Mutating a nanobody against the quinol monooxygenase YgiN

The surface this nanobody covered on YgiN, a quinol monooxygenase from Bacteroidota, ran from a helical patch across a loop to a neighbouring strand. All structures and binding effects here were computed, and none was measured.

Target sequence: MNTPLYVFAKFHCQADKVKEMKALLQEFITETLANEEGCITYTYLQSTEDETLFTSLEIWQNSEVEAAHWEMEHMKRLLAKLPEVADGDAEITKYTRA

Starting nanobody: QVQLVESGGGLVQAGDSLRLSCAASGRTSSIEEMAWFRQAPGKEREFVAAIIWPADYTYYADSVRGRFTISKDNAKNTVNLRMNSLKSEDTAIYYCAASGKINLNYGSDSGAYQYWGQGTQVTVSS

A model of the two together, with the target as the first chain:
């Protein structure tokens, strides 16, 4: 099915790792946009009220390409770096257009 | 509500292999991560392995890395734990667990998991 999927992943970084998290998230952005043709939008946003709080803002052509995203080589490499800077859980929410 | 049912436990000899399965039912679309924990008599429950459900990203406790493999079967909402080169220290009740969140530190905290099975016994004789 070719229904665009909107995805938000909300998470925190360690209090003293904000710069490092932003650098790592830039690698996620760069690699995803370079290697995944089904990715319409892929970026990360930082809370204006809590500098350690972030969300992804993702738009995928459909749910199948979003599922494939998790299996990409760059994702496996970059996910392995997350424990160095992340703090706690990611809450994933998914939407289609209303 | 998510229900988890483990199977595949038993009595084996050191060096043997064993495959555990965990079948998930109910509102399984809310699951983002599944894990195996184990508890030996008189000890605290400890983390064994986890898988991020949307993908095949897996992580393991150091004590089992290289010997155990966690995998998923999306068609059956099932997670498997293949345990190779079993040791007597692996004797425990093995519990399947699930969470609606992904642990970004790939941690071993059982408190992060909302759903639990009743466990399956694995006994490794020397």
């Amino acid at each position: 099915m070719n229904t665009p999927l909107y995805v938000f992943a909300k998470f925190h970084c360690q209090a003293d790792k904000v710069k490092e998290m932003k650098a790592l998230l830039q690698e996620f952005i760069t690699e995803t946009l370079a290697n995944e043709e089904g990715c319409i939008t892929y970026t990360y946003l930082q809370s204006t009220e809590d500098e350690t709080l972030f969300t992804s803002l993702e738009i995928w052509q459909n749910s199948e390409v979003e599922a494939a995203h998790w299996e990409m080589e760059h994702m496996k490499r970059l996910l392995a770096k997350l424990p160095e800077v992340a703090d706690g859980d990611a809450e994933i929410t998914k939407y289609t257009r209303a | 509500q998510v229900q988890l049912v483990e199977s595949g436990g038993g009595l084996v000899q050191a060096g043997d292999s064993l495959r555990l399965s965990c079948a998930a039912s109910g509102r399984t679309s809310s699951i983002e991560e599944m894990a195996w924990f184990r508890q030996a008599p008189g000890k605290e429950r400890e983390f064994v392995a986890a898988i991020i459900w949307p993908a095949d990203y897996t992580y393991y406790a150091d004590s089992v890395r290289g010997r155990f493999t966690i995998s998923k079967d999306n068609a059956k909402n099932t997670v498997n734990l293949r345990m190779n080169s079993l040791k007597s220290e692996d004797t425990a009740i093995y519990y399947c667990a699930a969470s609606g969140k992904i642990n970004l530190n790939y941690g071993s905290d059982s408190g992060a998991y909302q759903y639990w099975g009743q466990g399956t016994q694995v006994t490794v004789s020397s």

Numbering ran sequentially along each chain, with no antibody scheme. The binder's CDR2 lay against the helical patch, CDR1 reached the strand, and CDR3 touched all three parts. Each mutant was made from, and compared with, the best design so far, called the incumbent.

The first mutation was glutamate 32 to isoleucine, in CDR1, and it loosened the binder's predicted grip. Glu32 had rested against the target's Ile92, whereas the mutant had no reliable placement. Isoleucine looked a natural partner for that hydrophobic residue, but its short, branched side chain may have fitted poorly.

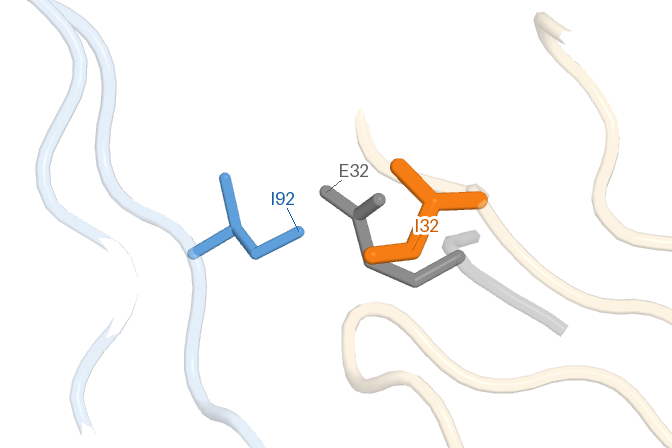
Glutamate 32 to isoleucine beside target Ile92, with the old side chain gray, the new one orange and target residues blue. These views use one predicted model apiece and draw its polar contacts as dashes; the text goes by what most predictions agree on, which may be fewer bonds.

Once glutamate 32 to aspartate, isoleucine 102 to valine and tyrosine 106 to proline were introduced together, the modelled interaction weakened. In CDR3, Ile102 had packed on the target's Trp70 and Ile92, and Tyr106 on its Leu79 and Pro83. All three side chains shrank and the pose became uncertain, so no single mutation could be blamed.

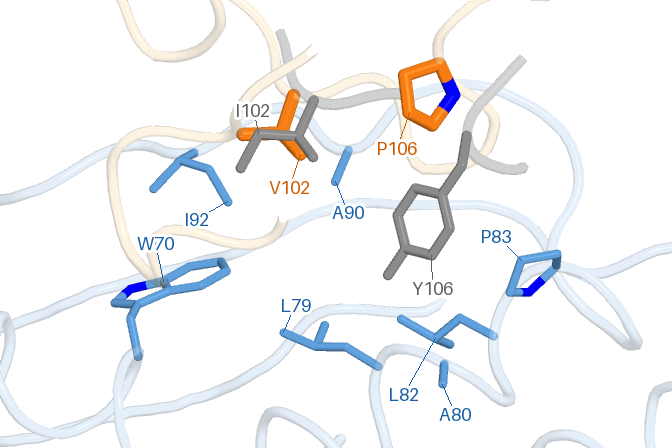
Isoleucine 102 to valine and tyrosine 106 to proline, overlaid on the incumbent's pose near target Trp70, Leu79, Pro83 and Ile92.

For alanine 55 to serine, serine 99 to glycine and lysine 101 to arginine, combined, predicted binding went down. Ala55 in CDR2 had touched the target's Trp70, and Lys101 in CDR3 its Asp89, while Ser99 had no lasting contact. No dependable complex emerged. Added polarity beside tryptophan or a floppier CDR3 could have contributed.

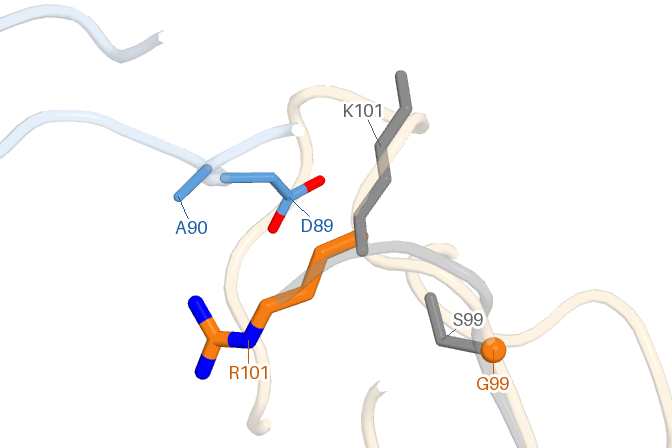
Lysine 101 to arginine and serine 99 to glycine, overlaid on the incumbent's pose near target Asp89 and Ala90.

In silico, the tyrosine 57 to valine mutant lost affinity relative to the incumbent. This CDR2 ring had lain against Lys76 and Leu79 on the target's helical patch. Valine gave no settled pose, perhaps because it was too short to cover that surface.

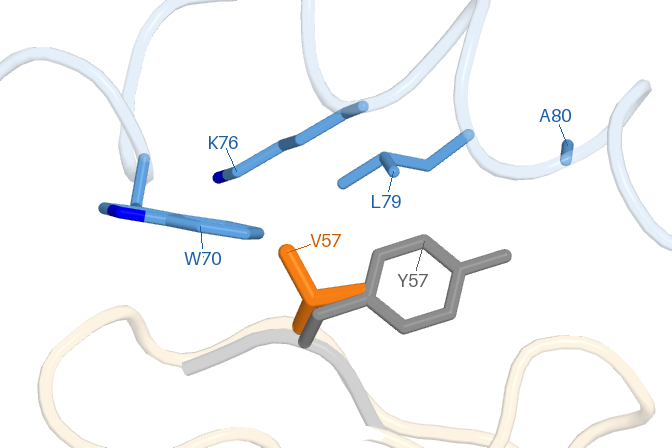
Tyrosine 57 to valine near target Trp70, Lys76, Leu79 and Ala80.

Changing tyrosine 106 to phenylalanine placed the binder below the incumbent in predicted binding. Besides packing on the target's Leu79 and Pro83, Tyr106 had hydrogen bonded to the Leu79 backbone. Phenylalanine kept the ring but could not be placed with confidence, suggesting that the hydroxyl supplied a useful anchor.

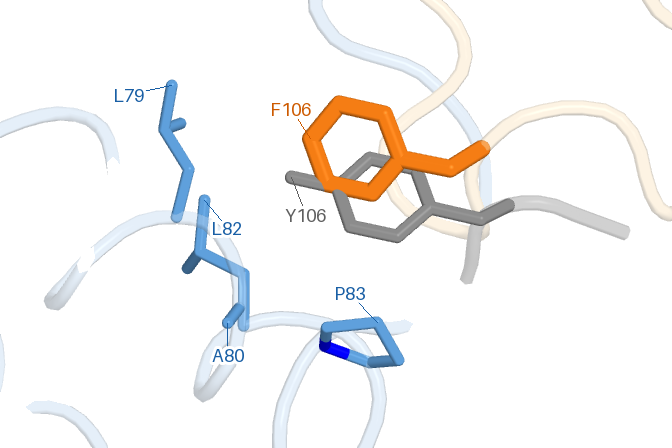
Tyrosine 106 to phenylalanine near target Leu79, Ala80, Leu82 and Pro83.

CDR3 was next altered by lysine 101 to aspartate, leucine 104 to glycine and tyrosine 106 to alanine, and the modelled grip loosened. Leu104 had nestled against the target's Phe11, Ala86 and Ala90, with a backbone hydrogen bond to Gly88. The mutant, whose position was unclear, lacked two large packing side chains and brought a negative charge to the spot facing the target's Asp89. Any of these could have hurt.

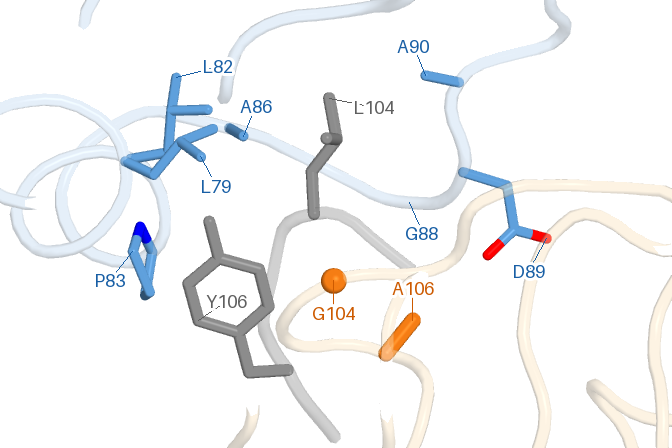
Leucine 104 to glycine and tyrosine 106 to alanine, overlaid on the incumbent's pose near target Leu79, Pro83, Ala86 and Ala90.

With isoleucine 52 to threonine in CDR2, the computed interaction weakened. Ile52 had leaned on the target's Trp70, and the mutant had no trustworthy pose. Threonine, smaller and more polar, probably offered that ring less hydrophobic surface.

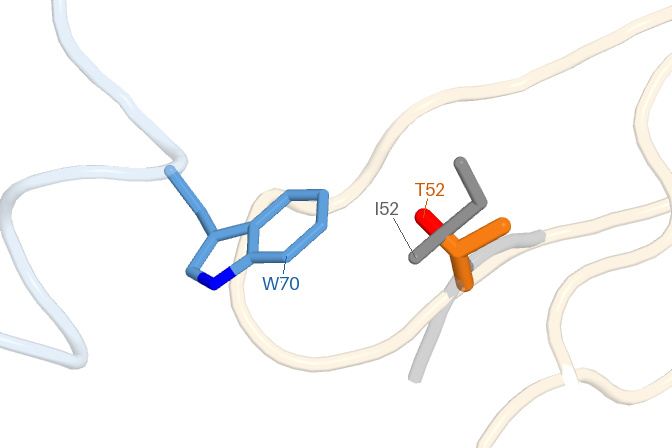
Isoleucine 52 to threonine, overlaid on the incumbent's pose beside target Trp70.

For isoleucine 52 to proline, the direction of predicted binding was downward. The packing on the target's Trp70 again gave way to an uncertain placement. Proline is nonpolar, but it has less reach and constrains the backbone, so both substitutions hinted that isoleucine's size and shape mattered.

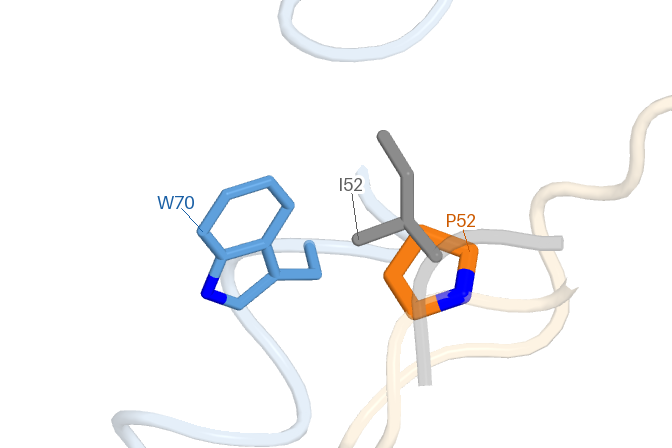
Isoleucine 52 to proline beside target Trp70.

The isoleucine 102 to phenylalanine mutant declined in computed affinity. Ile102 had bridged the target's Trp70 and Ile92 while its backbone hydrogen bonded to that of Ala90. The mutant found no convincing pose, possibly because a bulky ring could not fit without disturbing the backbone pairing.

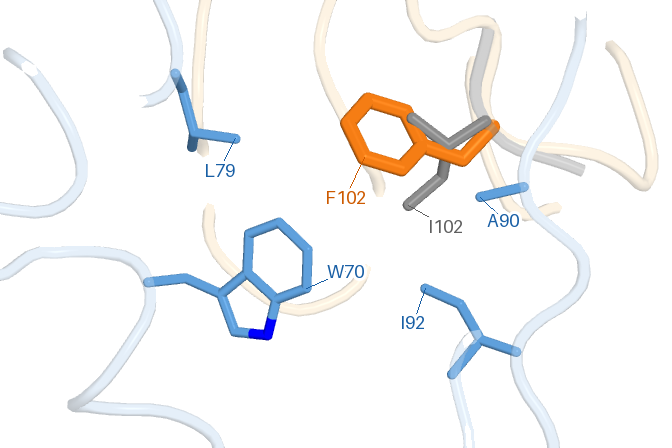
Isoleucine 102 to phenylalanine near target Trp70, Leu79, Ala90 and Ile92.

Tyrosine 57 to phenylalanine came out above the incumbent in predicted binding and was carried forward. The ring had packed on the target's Lys76 and Leu79, and now packed on Leu79 and Ala80. Without its hydroxyl it may have settled more comfortably on those nonpolar side chains, while keeping the breadth that valine lacked.

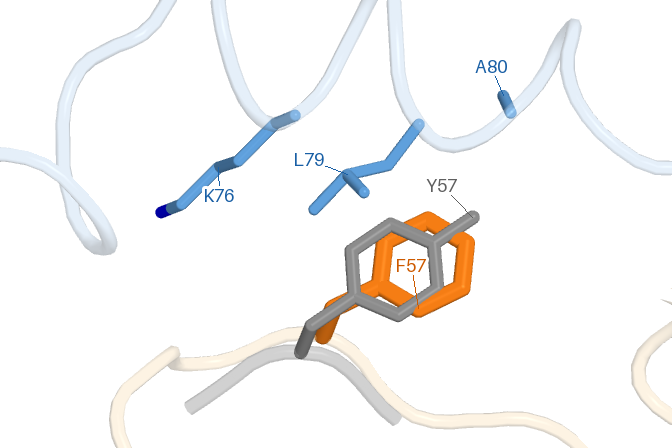
Tyrosine 57 to phenylalanine near target Lys76, Leu79 and Ala80.

The new incumbent was altered by lysine 101 to tyrosine, which loosened its predicted hold. In this design Lys101 lay against both Asp89 and Glu91 of the target. Tyrosine left the binding arrangement unresolved, plausibly because it removed a flexible, positive side chain from between acidic neighbours.

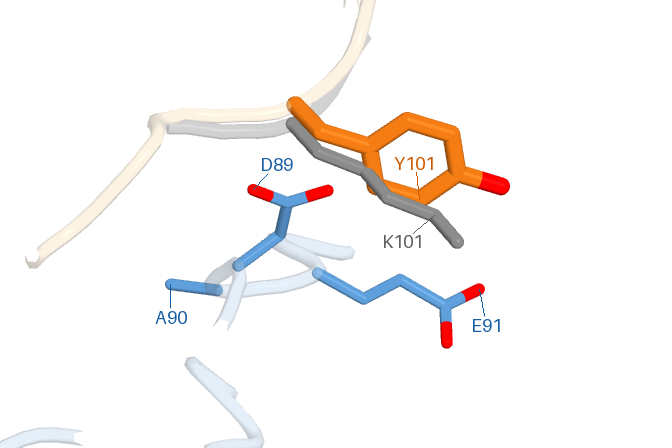
Lysine 101 to tyrosine near target Asp89, Ala90 and Glu91.

Once isoleucine 102 to valine was introduced alone, the modelled interaction weakened. No reliable pose remained to show whether valine could span the target's Trp70 and Ile92 as isoleucine had. With both a smaller and a larger residue faring worse, the site appeared to need a close fit.

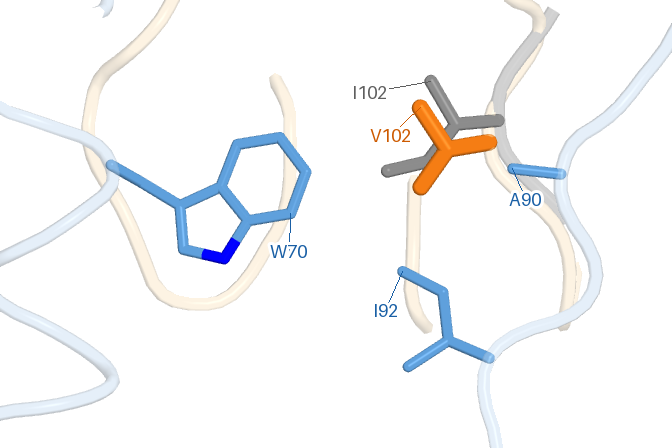
Isoleucine 102 to valine near target Trp70, Ala90 and Ile92.

For asparagine 105 to glutamine in CDR3, predicted binding fell sharply. Asn105 had hydrogen bonded to the backbone of Ala86 and Gly88 in the target's loop, and the mutant could not be firmly located. Glutamine has the same amide on a longer arm, which probably put it out of register with those backbone groups.

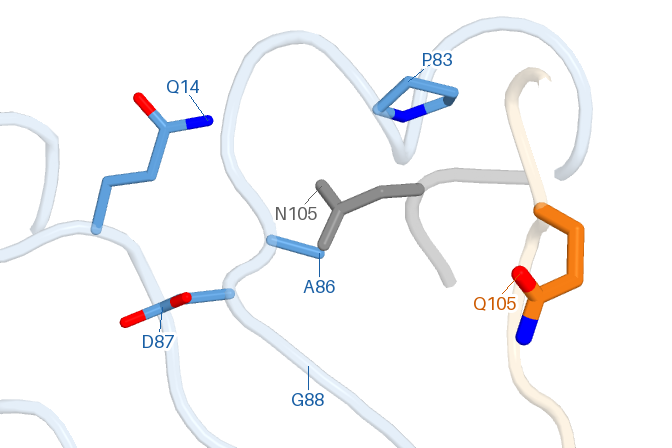
Asparagine 105 to glutamine, overlaid on the incumbent's pose near target Pro83, Ala86, Asp87 and Gly88.

In silico, the glutamate 32 to tyrosine mutant improved greatly on the incumbent's affinity and replaced it. Glutamate had touched only the target's Ile92. Tyrosine kept that contact, packed on Trp70 as well and hydrogen bonded to Lys94. The gain likely came from pairing a broad ring for the hydrophobic surface with a polar tip for the lysine.

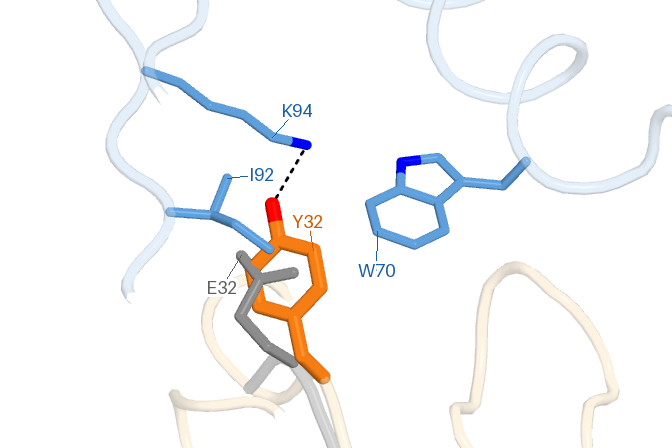
Glutamate 32 to tyrosine near target Trp70, Ile92 and Lys94.

Changing tyrosine 32 to isoleucine put predicted binding far below the incumbent's. Tyrosine's well-defined seat against the target's Trp70, Ile92 and Lys94 gave way to a doubtful pose. Isoleucine has neither the reach nor the hydroxyl, and having now trailed both glutamate and tyrosine, it suggested that hydrophobicity alone was insufficient here.

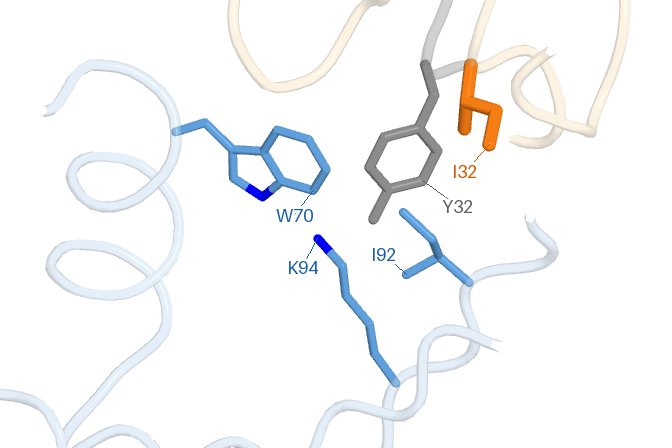
Tyrosine 32 to isoleucine near target Trp70, Ile92 and Lys94.

The binder was then altered by phenylalanine 57 to tyrosine, glycine 100 to arginine and lysine 101 to arginine. Its predicted grip tightened, and all three mutations were kept. The ring at 57 stayed on the target's Leu79 but left Ala80. Arg101 retained lysine's contacts with the target's Asp89 and Glu91 and added Ala90, while position 100 made no steady contact before or after. Extra positive charge near the acidic residues may have helped, but no mutation could be credited alone. Tyr57 had earlier trailed phenylalanine, and Arg101 had appeared in a mutant that fared worse.

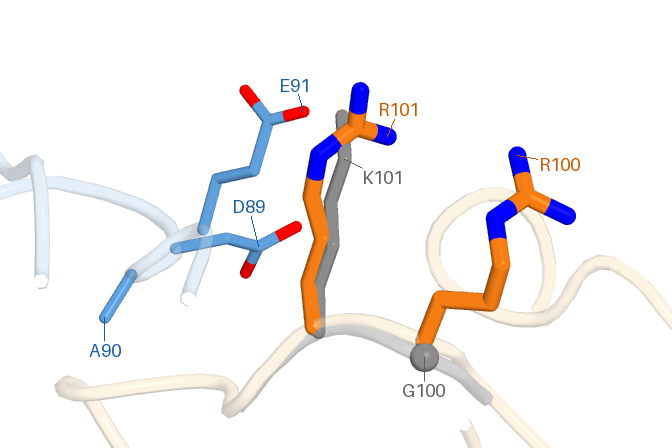
Lysine 101 to arginine and glycine 100 to arginine near target Asp89, Ala90 and Glu91.

That mutant was the best overall, with a confidently modelled interface and far better predicted binding than the start. It differed from the starting nanobody by Tyr32, Arg100 and Arg101.

Final nanobody: QVQLVESGGGLVQAGDSLRLSCAASGRTSSIYEMAWFRQAPGKEREFVAAIIWPADYTYYADSVRGRFTISKDNAKNTVNLRMNSLKSEDTAIYYCAASRRINLNYGSDSGAYQYWGQGTQVTVSS

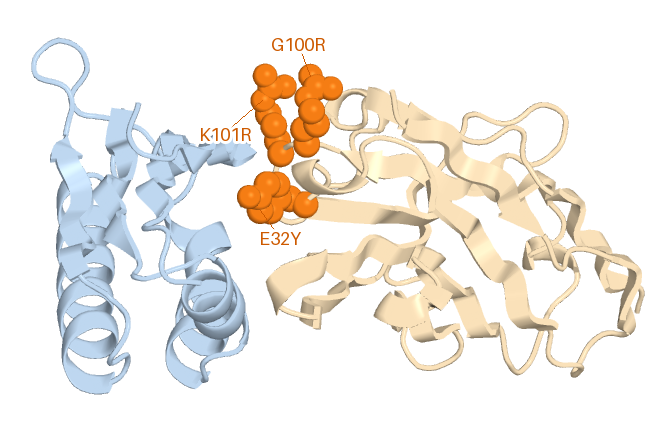
The whole final complex, with the target pale blue, the binder pale orange and side chains that differ from the start as orange spheres.

For this target, the predictions favored a binder that covered Trp70 and Ile92 with well-fitted side chains: tyrosine at binder position 32, which also reached the target's Lys94, and isoleucine at 102. Around the target's Leu79 they favored isoleucine at 52, which ended up packing there, an aromatic ring at 57, and tyrosine with its hydroxyl at 106. Along the target's loop and strand, they favored asparagine at 105 for backbone hydrogen bonds and a long, positive side chain at 101 facing Asp89 and Glu91. The binder's Pro54 and Ala55 also packed on Trp70, and its Leu104 on Phe11, though none was tested alone.

The predictions argued against isoleucine at 32, threonine or proline at 52, valine at 57, and tyrosine at 101. They also disfavored resizing Ile102, lengthening Asn105 or stripping the hydroxyl from Tyr106, however conservative some of those mutations looked.